Designing a nanobody against the UPF0235 protein EYO01_00635

The target was the UPF0235 protein EYO01_00635 from Phycisphaerales, possibly a single domain of it: MKTIERTCNGVKIIVKVVPNASRDEISGMIGDRLKVRVKSAPESGKANKAVCELIAGVLHLNVRQVTICSGNTNQIKTVEIKDISVTTVAEKLGLK

The starting nanobody, numbered sequentially along its chain, was: EVQLVESGGGLVQAGGSLRLSCVASGITISNSIMAWYRQPPGNERDWVATINVGATGYADSVKGRFTVSRDNAKNTLYLQMNSLEPEDTATYYCWDLSRLIWGQGTLVTVSS

The two are predicted to dock like this:
Amino acid sequence: MKTIERTCNGVKIIVKVVPNASRDEISGMIGDRLKVRVKSAPESGKANKAVCELIAGVLHLNVRQVTICSGNTNQIKTVEIKDISVTTVAEKLGLK
Amino acid sequence: EVQLVESGGGLVQAGGSLRLSCVASGITISNSIMAWYRQPPGNERDWVATINVGATGYADSVKGRFTVSRDNAKNTLYLQMNSLEPEDTATYYCWDLSRLIWGQGTLVTVSS
């Protein structure tokens, strides 16, 4: 599975972002991507912030550990999460 | 109004068992990513277990002793806790990861 990959200091996750949703939520998988719904409009700054806050909240991490490392203006984003293992992230998100 | 309500906590001797329940109202949890967290006295909330449609996951400290499950007909999440240890003493919270909604918590005290 390419959804979650190890990095030097944490993991990277590929997400598909759905803006203008009724609520912020992780709504499963689409292909190899985690489907992330956010209330925010598709403006890259607001949607990106909402994605990072949702992922940090779901994993019970500090938001400073979560950054968008590519796809800032794209529905497909790569999110980097510091100080956590691939196994822990996969288990906490209920993935494989 | 959306609520998650935990029950089944209490005082139990080490080596004993408890089954916690989390009843959801105002939402259907059958397709949600659901989890149990626990907050030991004086500490932060720690992840315990997660259940998704096709997968479950457990913290290393509870693997082999705890089992997460759900009953979709009753819209209820369960945590079966066996071989309890004093270190399992905590307030246990039901958590809807999909929606970031917490329950109120149920206290589990394990005495030696």
């Amino acid at each position: 599975m390419k959804t979650i990959e190890r990095t030097c200091n944490g993991v990277k996750i590929i997400v598909k972002v759905v803006p203008n949703a009724s609520r912020d939520e992780i709504s499963g998988m689409i292909g190899d991507r985690l489907k992330v719904r956010v209330k925010s409009a598709p403006e890259s700054g607001k949607a990106n912030k909402a994605v990072c806050e949702l992922i940090a909240g779901v994993l019970h991490l500090n938001v400073r550990q979560v950054t968008i490392c590519s796809g800032n203006t794209n529905q497909i984003k790569t999110v980097e999460i510091k100080d956590i293992s691939v196994t822990t992230v996969a288990e906490k998100l209920g993935l494989k | 109004e959306v609520q998650l309500v935990e029950s089944g906590g209490g005082l139990v001797q080490a080596g004993g068992s408890l089954r916690l329940s989390c009843v959801a109202s105002g939402i259907t949890i059958s397709n949600s990513i659901m989890a149990w967290y626990r907050q030991p006295p004086g500490n932060e909330r720690d992840w315990v277990a997660t259940i998704n449609v096709g997968a479950t996951g457990y913290a290393d400290s509870v693997k082999g002793r705890f089992t997460v499950s759900r009953d979709n007909a009753k819209n209820t999440l369960y945590l079966q806790m066996n071989s309890l240890e004093p270190e399992d003493t905590a307030t246990y919270y039901c958590w809807d990861l999909s929606r970031l909604i917490w329950g109120q918590g149920t206290l589990v005290t394990v005495s030696s």

All structures and binding effects were predictions from evaluating computer-modelled interfaces, and none was measured.

The first mutant, L100R in the binder's CDR3, was predicted to be very helpful. The starting nanobody had no reliable placement on the target, but this one settled with R100 against L54 and V58 of a target helix. Arginine has a long hydrocarbon stem that can cover such residues while its charged tip stays near water, which may be why it suited the spot. This became the working design.

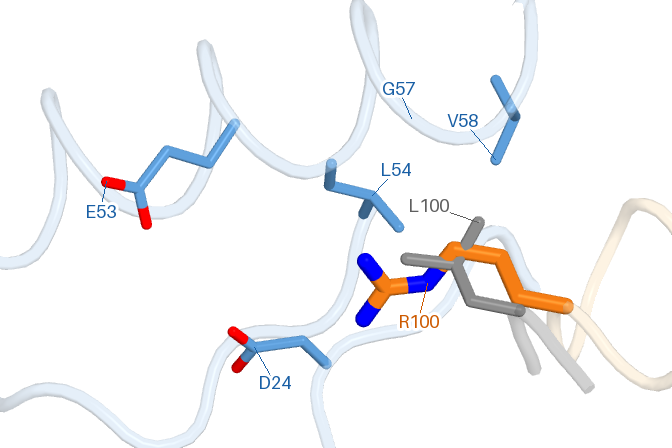
L100R beside target D24, E53, L54, G57 and V58, with the old side chain gray, the new one orange and target residues blue. Here and below, any dashes link polar atoms that lie close in one sampled model; the discussion ignores those that don't recur across predictions.

A55G, in CDR2, was predicted to be harmless, with no real gain. The alanine had rested on target G94, whereas glycine only grazed G94 and K96, and binder N52 lost its hydrogen bond to the G94 backbone. Those contacts seemed dispensable, and the working design stayed as it was.

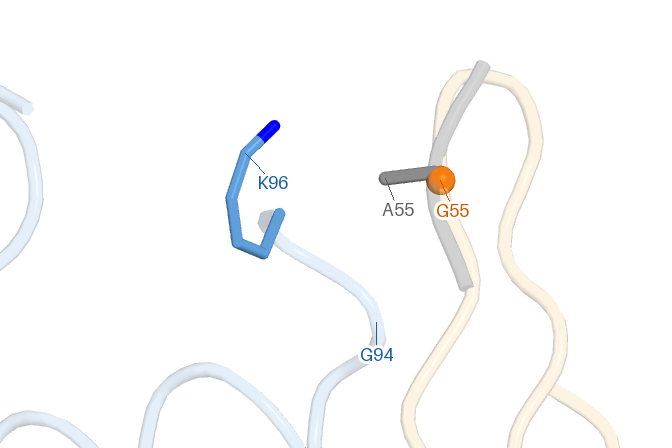
A55G with target G94 and K96.

Swapping the CDR3 arginine for valine, R100V, was predicted to be severely harmful. Where arginine had lain across target L54 and V58, the model could no longer place the binder with confidence. Valine, like the original leucine, is shorter and wholly nonpolar, so a greasy side chain was apparently not enough.

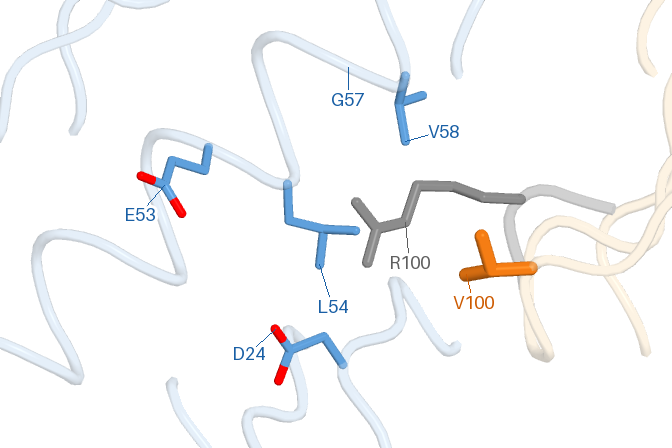
R100V with target D24, E53, L54, G57 and V58.

G54Y in CDR2 came out as harmless in the prediction, though no better. Glycine had merely brushed target K96, and the tyrosine reached target M29. Next door, binder A55 traded its packing on target G94 for a backbone hydrogen bond to it. The ring found room without a net benefit and was not kept.

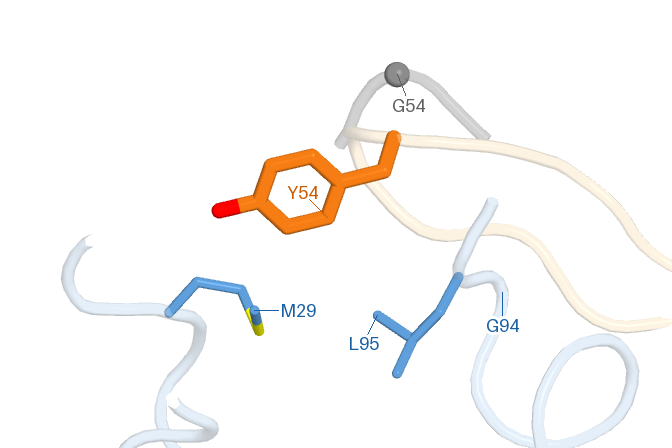
G54Y with target M29, G94 and L95.

Also in CDR2, N52E was predicted to be very harmful, leaving no dependable binding arrangement. The asparagine had sat against target G94 and hydrogen-bonded to the backbone of L93 and G94, where a helix gives way to a loop. Helix ends of this kind expose carbonyl oxygens. An amide can donate hydrogen bonds to them, while the longer, negative glutamate cannot and would probably be repelled.

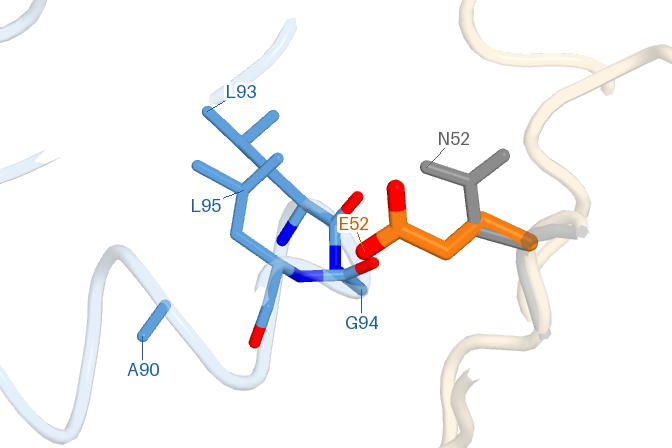
N52E, overlaid on the earlier design's pose, with target A90, L93, G94 and L95.

The next mutant combined N52S, L97G and S98G, and was predicted to be highly harmful. Besides the bonds made by N52, it put at risk two CDR3 anchors: L97 had packed on target V58 and L93, and S98 had hydrogen-bonded to the backbone of target I26, in a strand. No convincing complex remained. The glycines may have both stripped the loop and loosened it, but the swaps could not be judged separately.

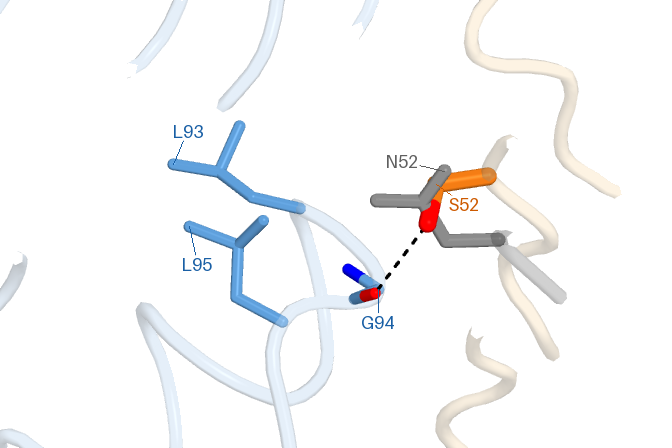
N52S with target L93, G94 and L95.

Together, S32H, A55G and S98N were predicted to be very helpful. Position 32, in CDR1, had no stable contact before or after, G55 only skimmed the target, and N98 kept the same kinds of contact with target I26 as serine. The gains lay elsewhere: binder Y58 formed a backbone hydrogen bond to target E91, and binder W95 bonded to target H60 and the V58 backbone. Meanwhile, binder N52 lost its bond to target G94, and binder L97 its packing on target L93. The nanobody seemed to have reseated, though this mutant could not show which swap was responsible. All three entered the working design.

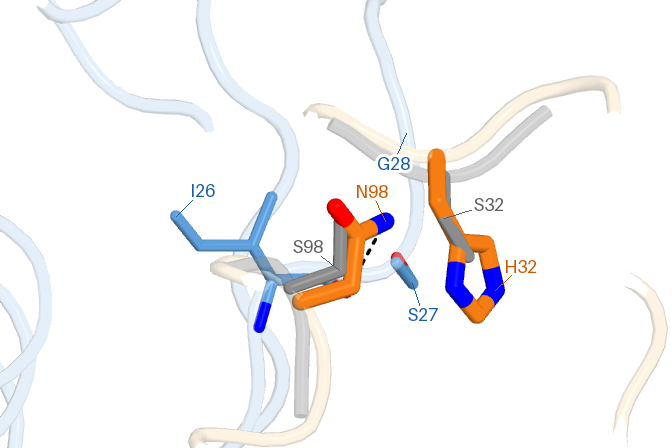
S98N and S32H with target I26, S27 and G28.

R99Y, in CDR3, was predicted to be harmful. The arginine had formed a salt bridge with target E25 while lying against the similarly charged R23. Tyrosine packed on both target residues and removed the repulsion, but gave up the salt bridge, which was probably worth more.

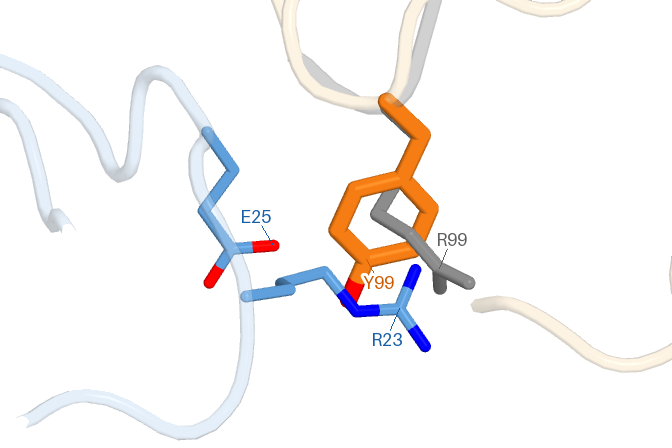
R99Y with target R23 and E25.

For G55S, N98S and R100G made together, the predicted effect was severely harmful, and the binder had no trustworthy placement. In the working design, R100 covered target L54, G57 and V58 and hydrogen-bonded to the backbone of target D24. Glycine offered no side chain for either job. That was a plausible cause, but the swaps at binder 55, near target G94, and binder 98, on target I26, could also have contributed.

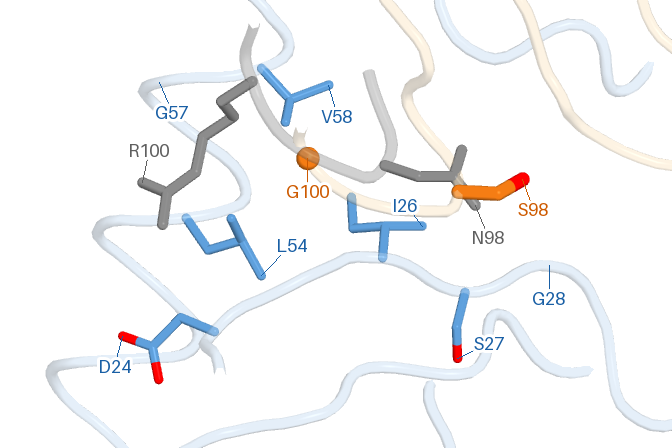
N98S and R100G with target D24, I26, S27, G28, L54, G57 and V58.

R100K was predicted to be harmful. Lysine kept the positive charge and still lay on target L54 and V58, but it lost the packing on target G57 and the bond to the D24 backbone. Binder W95 also let go of its hydrogen bond to target H60. Charge and a flexible stem thus seemed to do only part of the work, with arginine's broad, hydrogen-bonding tip supplying the rest.

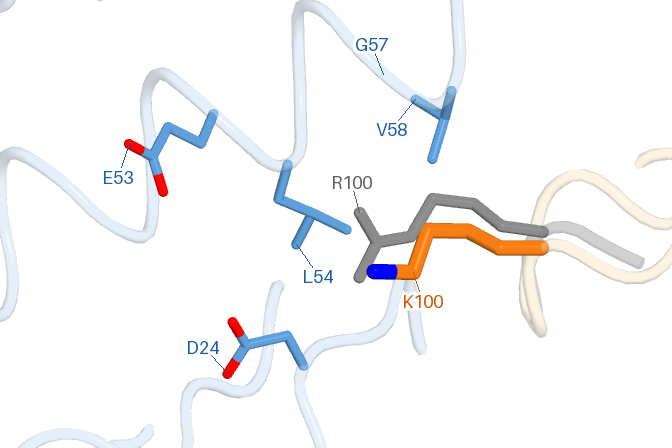
R100K with target D24, E53, L54, G57 and V58.

A mutant carrying H32S, G54L and N98S was predicted to be very harmful. Position 32 still made no lasting contact, and L54 of the binder reached target M29 and L95. S98 retained a hydrogen bond to target I26, but lost the packing and the backbone-to-backbone pairing. Binder W95 lost its bonds to target V58 and H60, and binder I33 came off target L93. New contacts from binder Y37, T50 and L97 evidently did not compensate, and no single swap could be blamed.

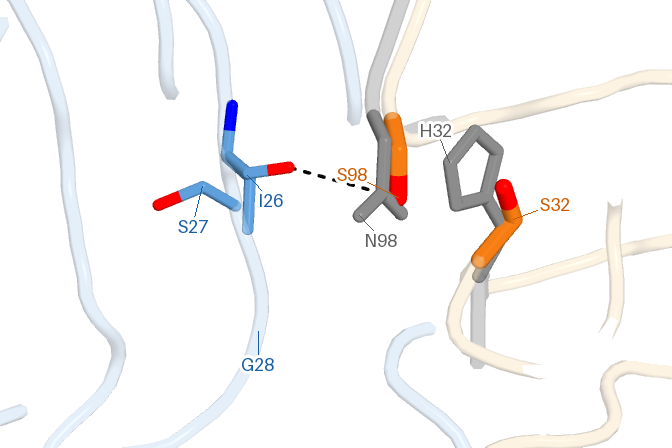
N98S and H32S with target I26, S27 and G28.

Y58D, L97K and R100M, as a group, were predicted to be strongly harmful, with no credible complex. Binder Y58, in CDR2, had bonded through its backbone to target E91, so aspartate brought a negative charge near another. Lysine put a charge where L97 had lightly touched target I26, V58, K92 and L93, a mostly nonpolar patch. Methionine could not reproduce the arginine's bond to target D24. Any of these might have mattered.

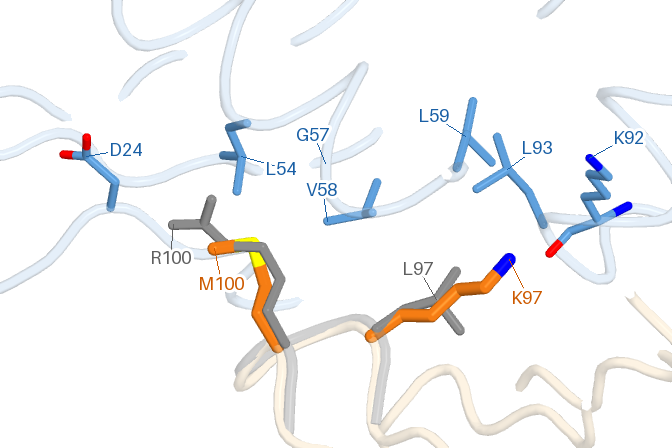
R100M and L97K, overlaid on the earlier design's pose, with target D24, L54, G57, V58, L59, K92 and L93.

On its own, R100F was predicted to be very harmful. The ring covered target L54, G57 and V58 just as arginine had, but made no bond to D24. Binder W95 and Y58 also lost their hydrogen bonds, and binder D60 came close to the like-charged target E91. Together with the earlier swaps here, this suggested that covering the helix was insufficient without the right polar tip.

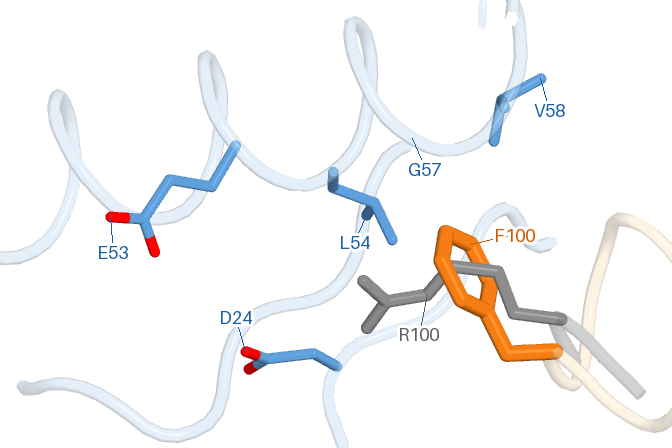
R100F with target D24, E53, L54, G57 and V58.

In the binder's CDR2, G57R was predicted to be helpful. Glycine had hardly reached target E91 and G94, whereas arginine lay along A90, E91 and G94 and hydrogen-bonded to the L95 backbone. Binder T50 gained a bond to the target E91 backbone and packing on G94, and framework Y37 bonded to target H60. In exchange, binder W47 left target K92, and binder Y58 and K63 lost a hydrogen bond and a salt bridge to E91. A long hydrogen-bond donor seemed to suit this helix end, and R57 joined the working design.

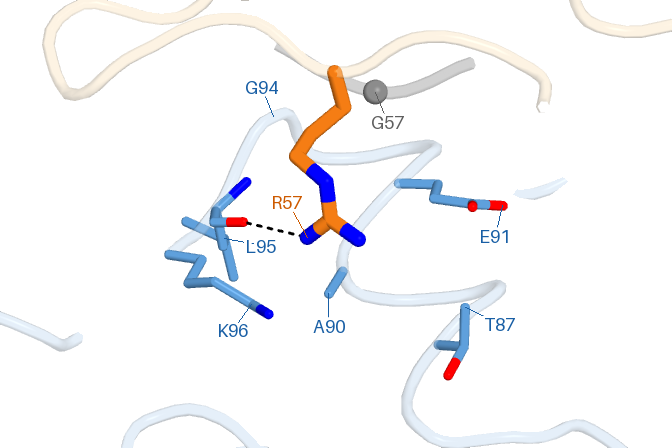
G57R with target T87, A90, E91, G94, L95 and K96.

Three CDR2 swaps, T50E, N52T and G54V, were jointly predicted to be severely harmful, and the binder lost any clear placement. T50 had hydrogen-bonded to the backbone of target E91 and K92, N52 had bonded to that of L93, and G54 had just brushed K96. Glutamate facing those carbonyls and the nearby acidic E91 was a likely problem, although its effect was not isolated.

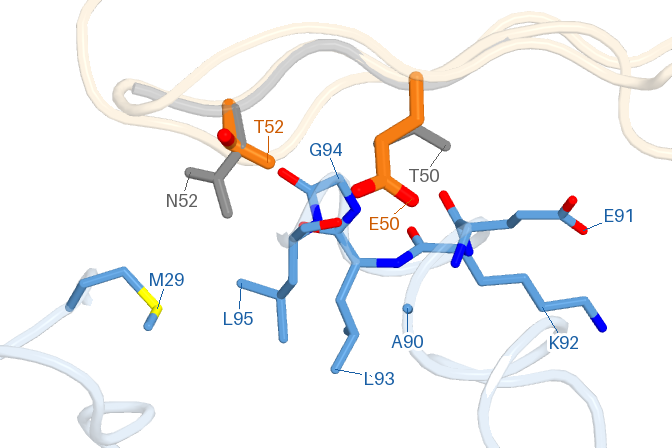
T50E and N52T, overlaid on the earlier design's pose, with target M29, A90, E91, K92, L93, G94 and L95.

N98S alone was predicted to be harmful. Serine kept the hydrogen bonds and packing with target I26, and binder W47 even regained contact with target K92, so the contacts did not explain the decline. The result did suggest that asparagine had contributed to the earlier gain from S32H, A55G and S98N.

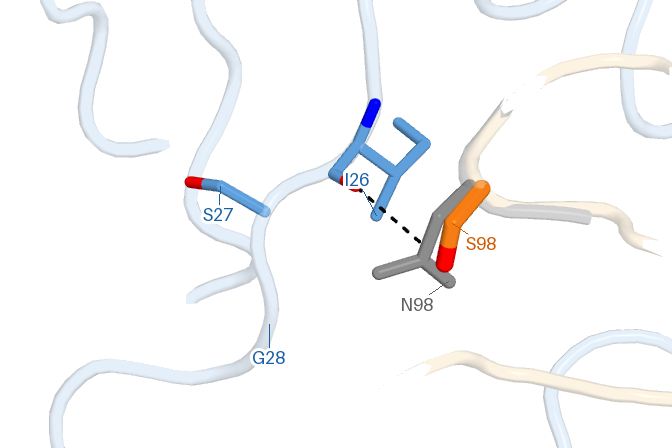
N98S with target I26, S27 and G28.

The CDR1 swap I33W was predicted to be very harmful. Isoleucine had packed against target L93, and with tryptophan the model found no reliable fit. The much larger ring probably lacked room and pushed the surfaces apart.

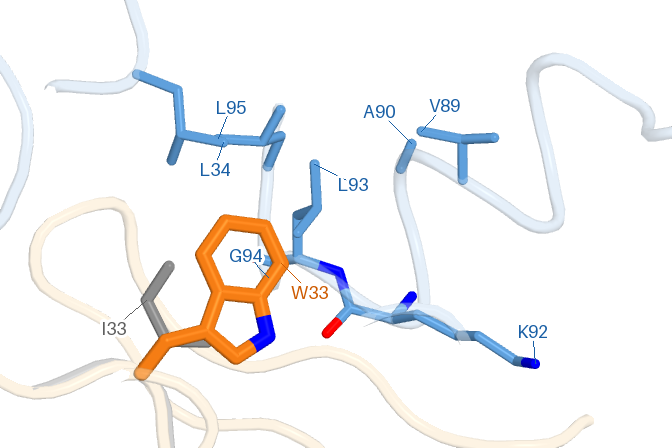
I33W, overlaid on the earlier design's pose, with target L34, V89, A90, K92, L93, G94 and L95.

G55S, this time by itself, was predicted to be highly harmful and likewise left the complex uncertain. The binder's glycine had only grazed target G94, so lost contacts offered little explanation. Alanine had been tolerated in an earlier design. Perhaps the hydroxyl was unwelcome, or the reseated CDR2 now had less space.

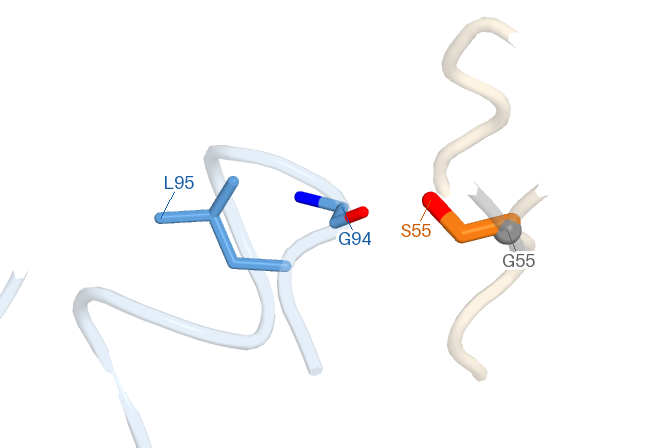
G55S, overlaid on the earlier design's pose, with target G94 and L95.

Combining N31D, R57G and N98S was predicted to be very harmful. Position 31, in CDR1, had no steady contact in either form. Removing R57 gave up its packing on the target helix end and its bond to L95, and binder T50 lost its bond to target E91 and its packing on G94. Binder S98 and L97 both stopped packing on target I26. Restored contacts from binder W47 and K63 did not make up for this, consistent with the separate results favoring R57 and N98.

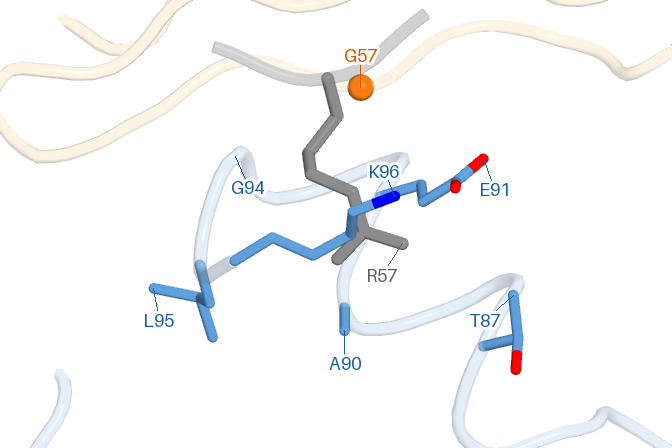
R57G with target T87, A90, E91, G94, L95 and K96.

The best design overall carried S32H, A55G, G57R, S98N and L100R. It had a confidently modelled interface and was predicted to bind far better than the starting nanobody: EVQLVESGGGLVQAGGSLRLSCVASGITISNHIMAWYRQPPGNERDWVATINVGGTRYADSVKGRFTVSRDNAKNTLYLQMNSLEPEDTATYYCWDLNRRIWGQGTLVTVSS

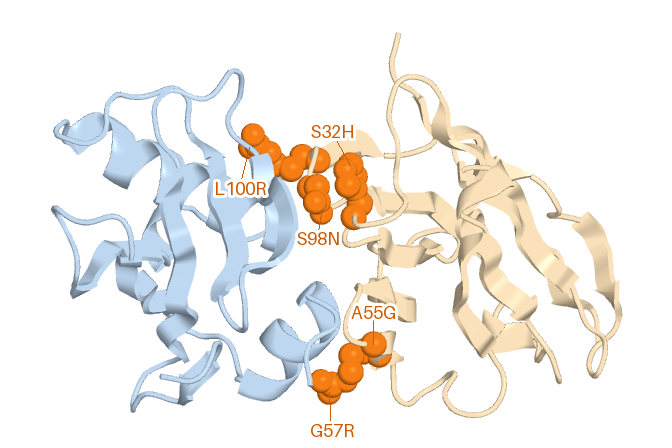
The whole final complex, with the target pale blue, the binder pale orange and side chains that differ from the start as orange spheres.

The predictions favored a binder that held this target in two main places. On one side, CDR3 needed arginine at 100 to cover target L54, G57 and V58 and bond to the D24 backbone. Asparagine at 98 was preferred over serine for pairing with target I26, and arginine at 99 over tyrosine beside target E25. Binder L97 supplied nonpolar packing on target I26, V58 and L93, while binder Y37, W95 and W102 gathered around target H60, though these four were never varied alone.

On the other side, the predictions favored hydrogen-bond donors along the target backbone from E91 to L95, provided by binder T50, N52 and R57, with the compact I33 on target L93 and glycine at binder 55. They argued against acidic residues facing that helix end, tryptophan at binder 33, serine at 55, and nonpolar residues or even lysine at 100. Extra bulk at binder 54 brought no predicted benefit. What this target appeared to reward most was a side chain that could both lie on its surface and hydrogen-bond to its exposed backbone.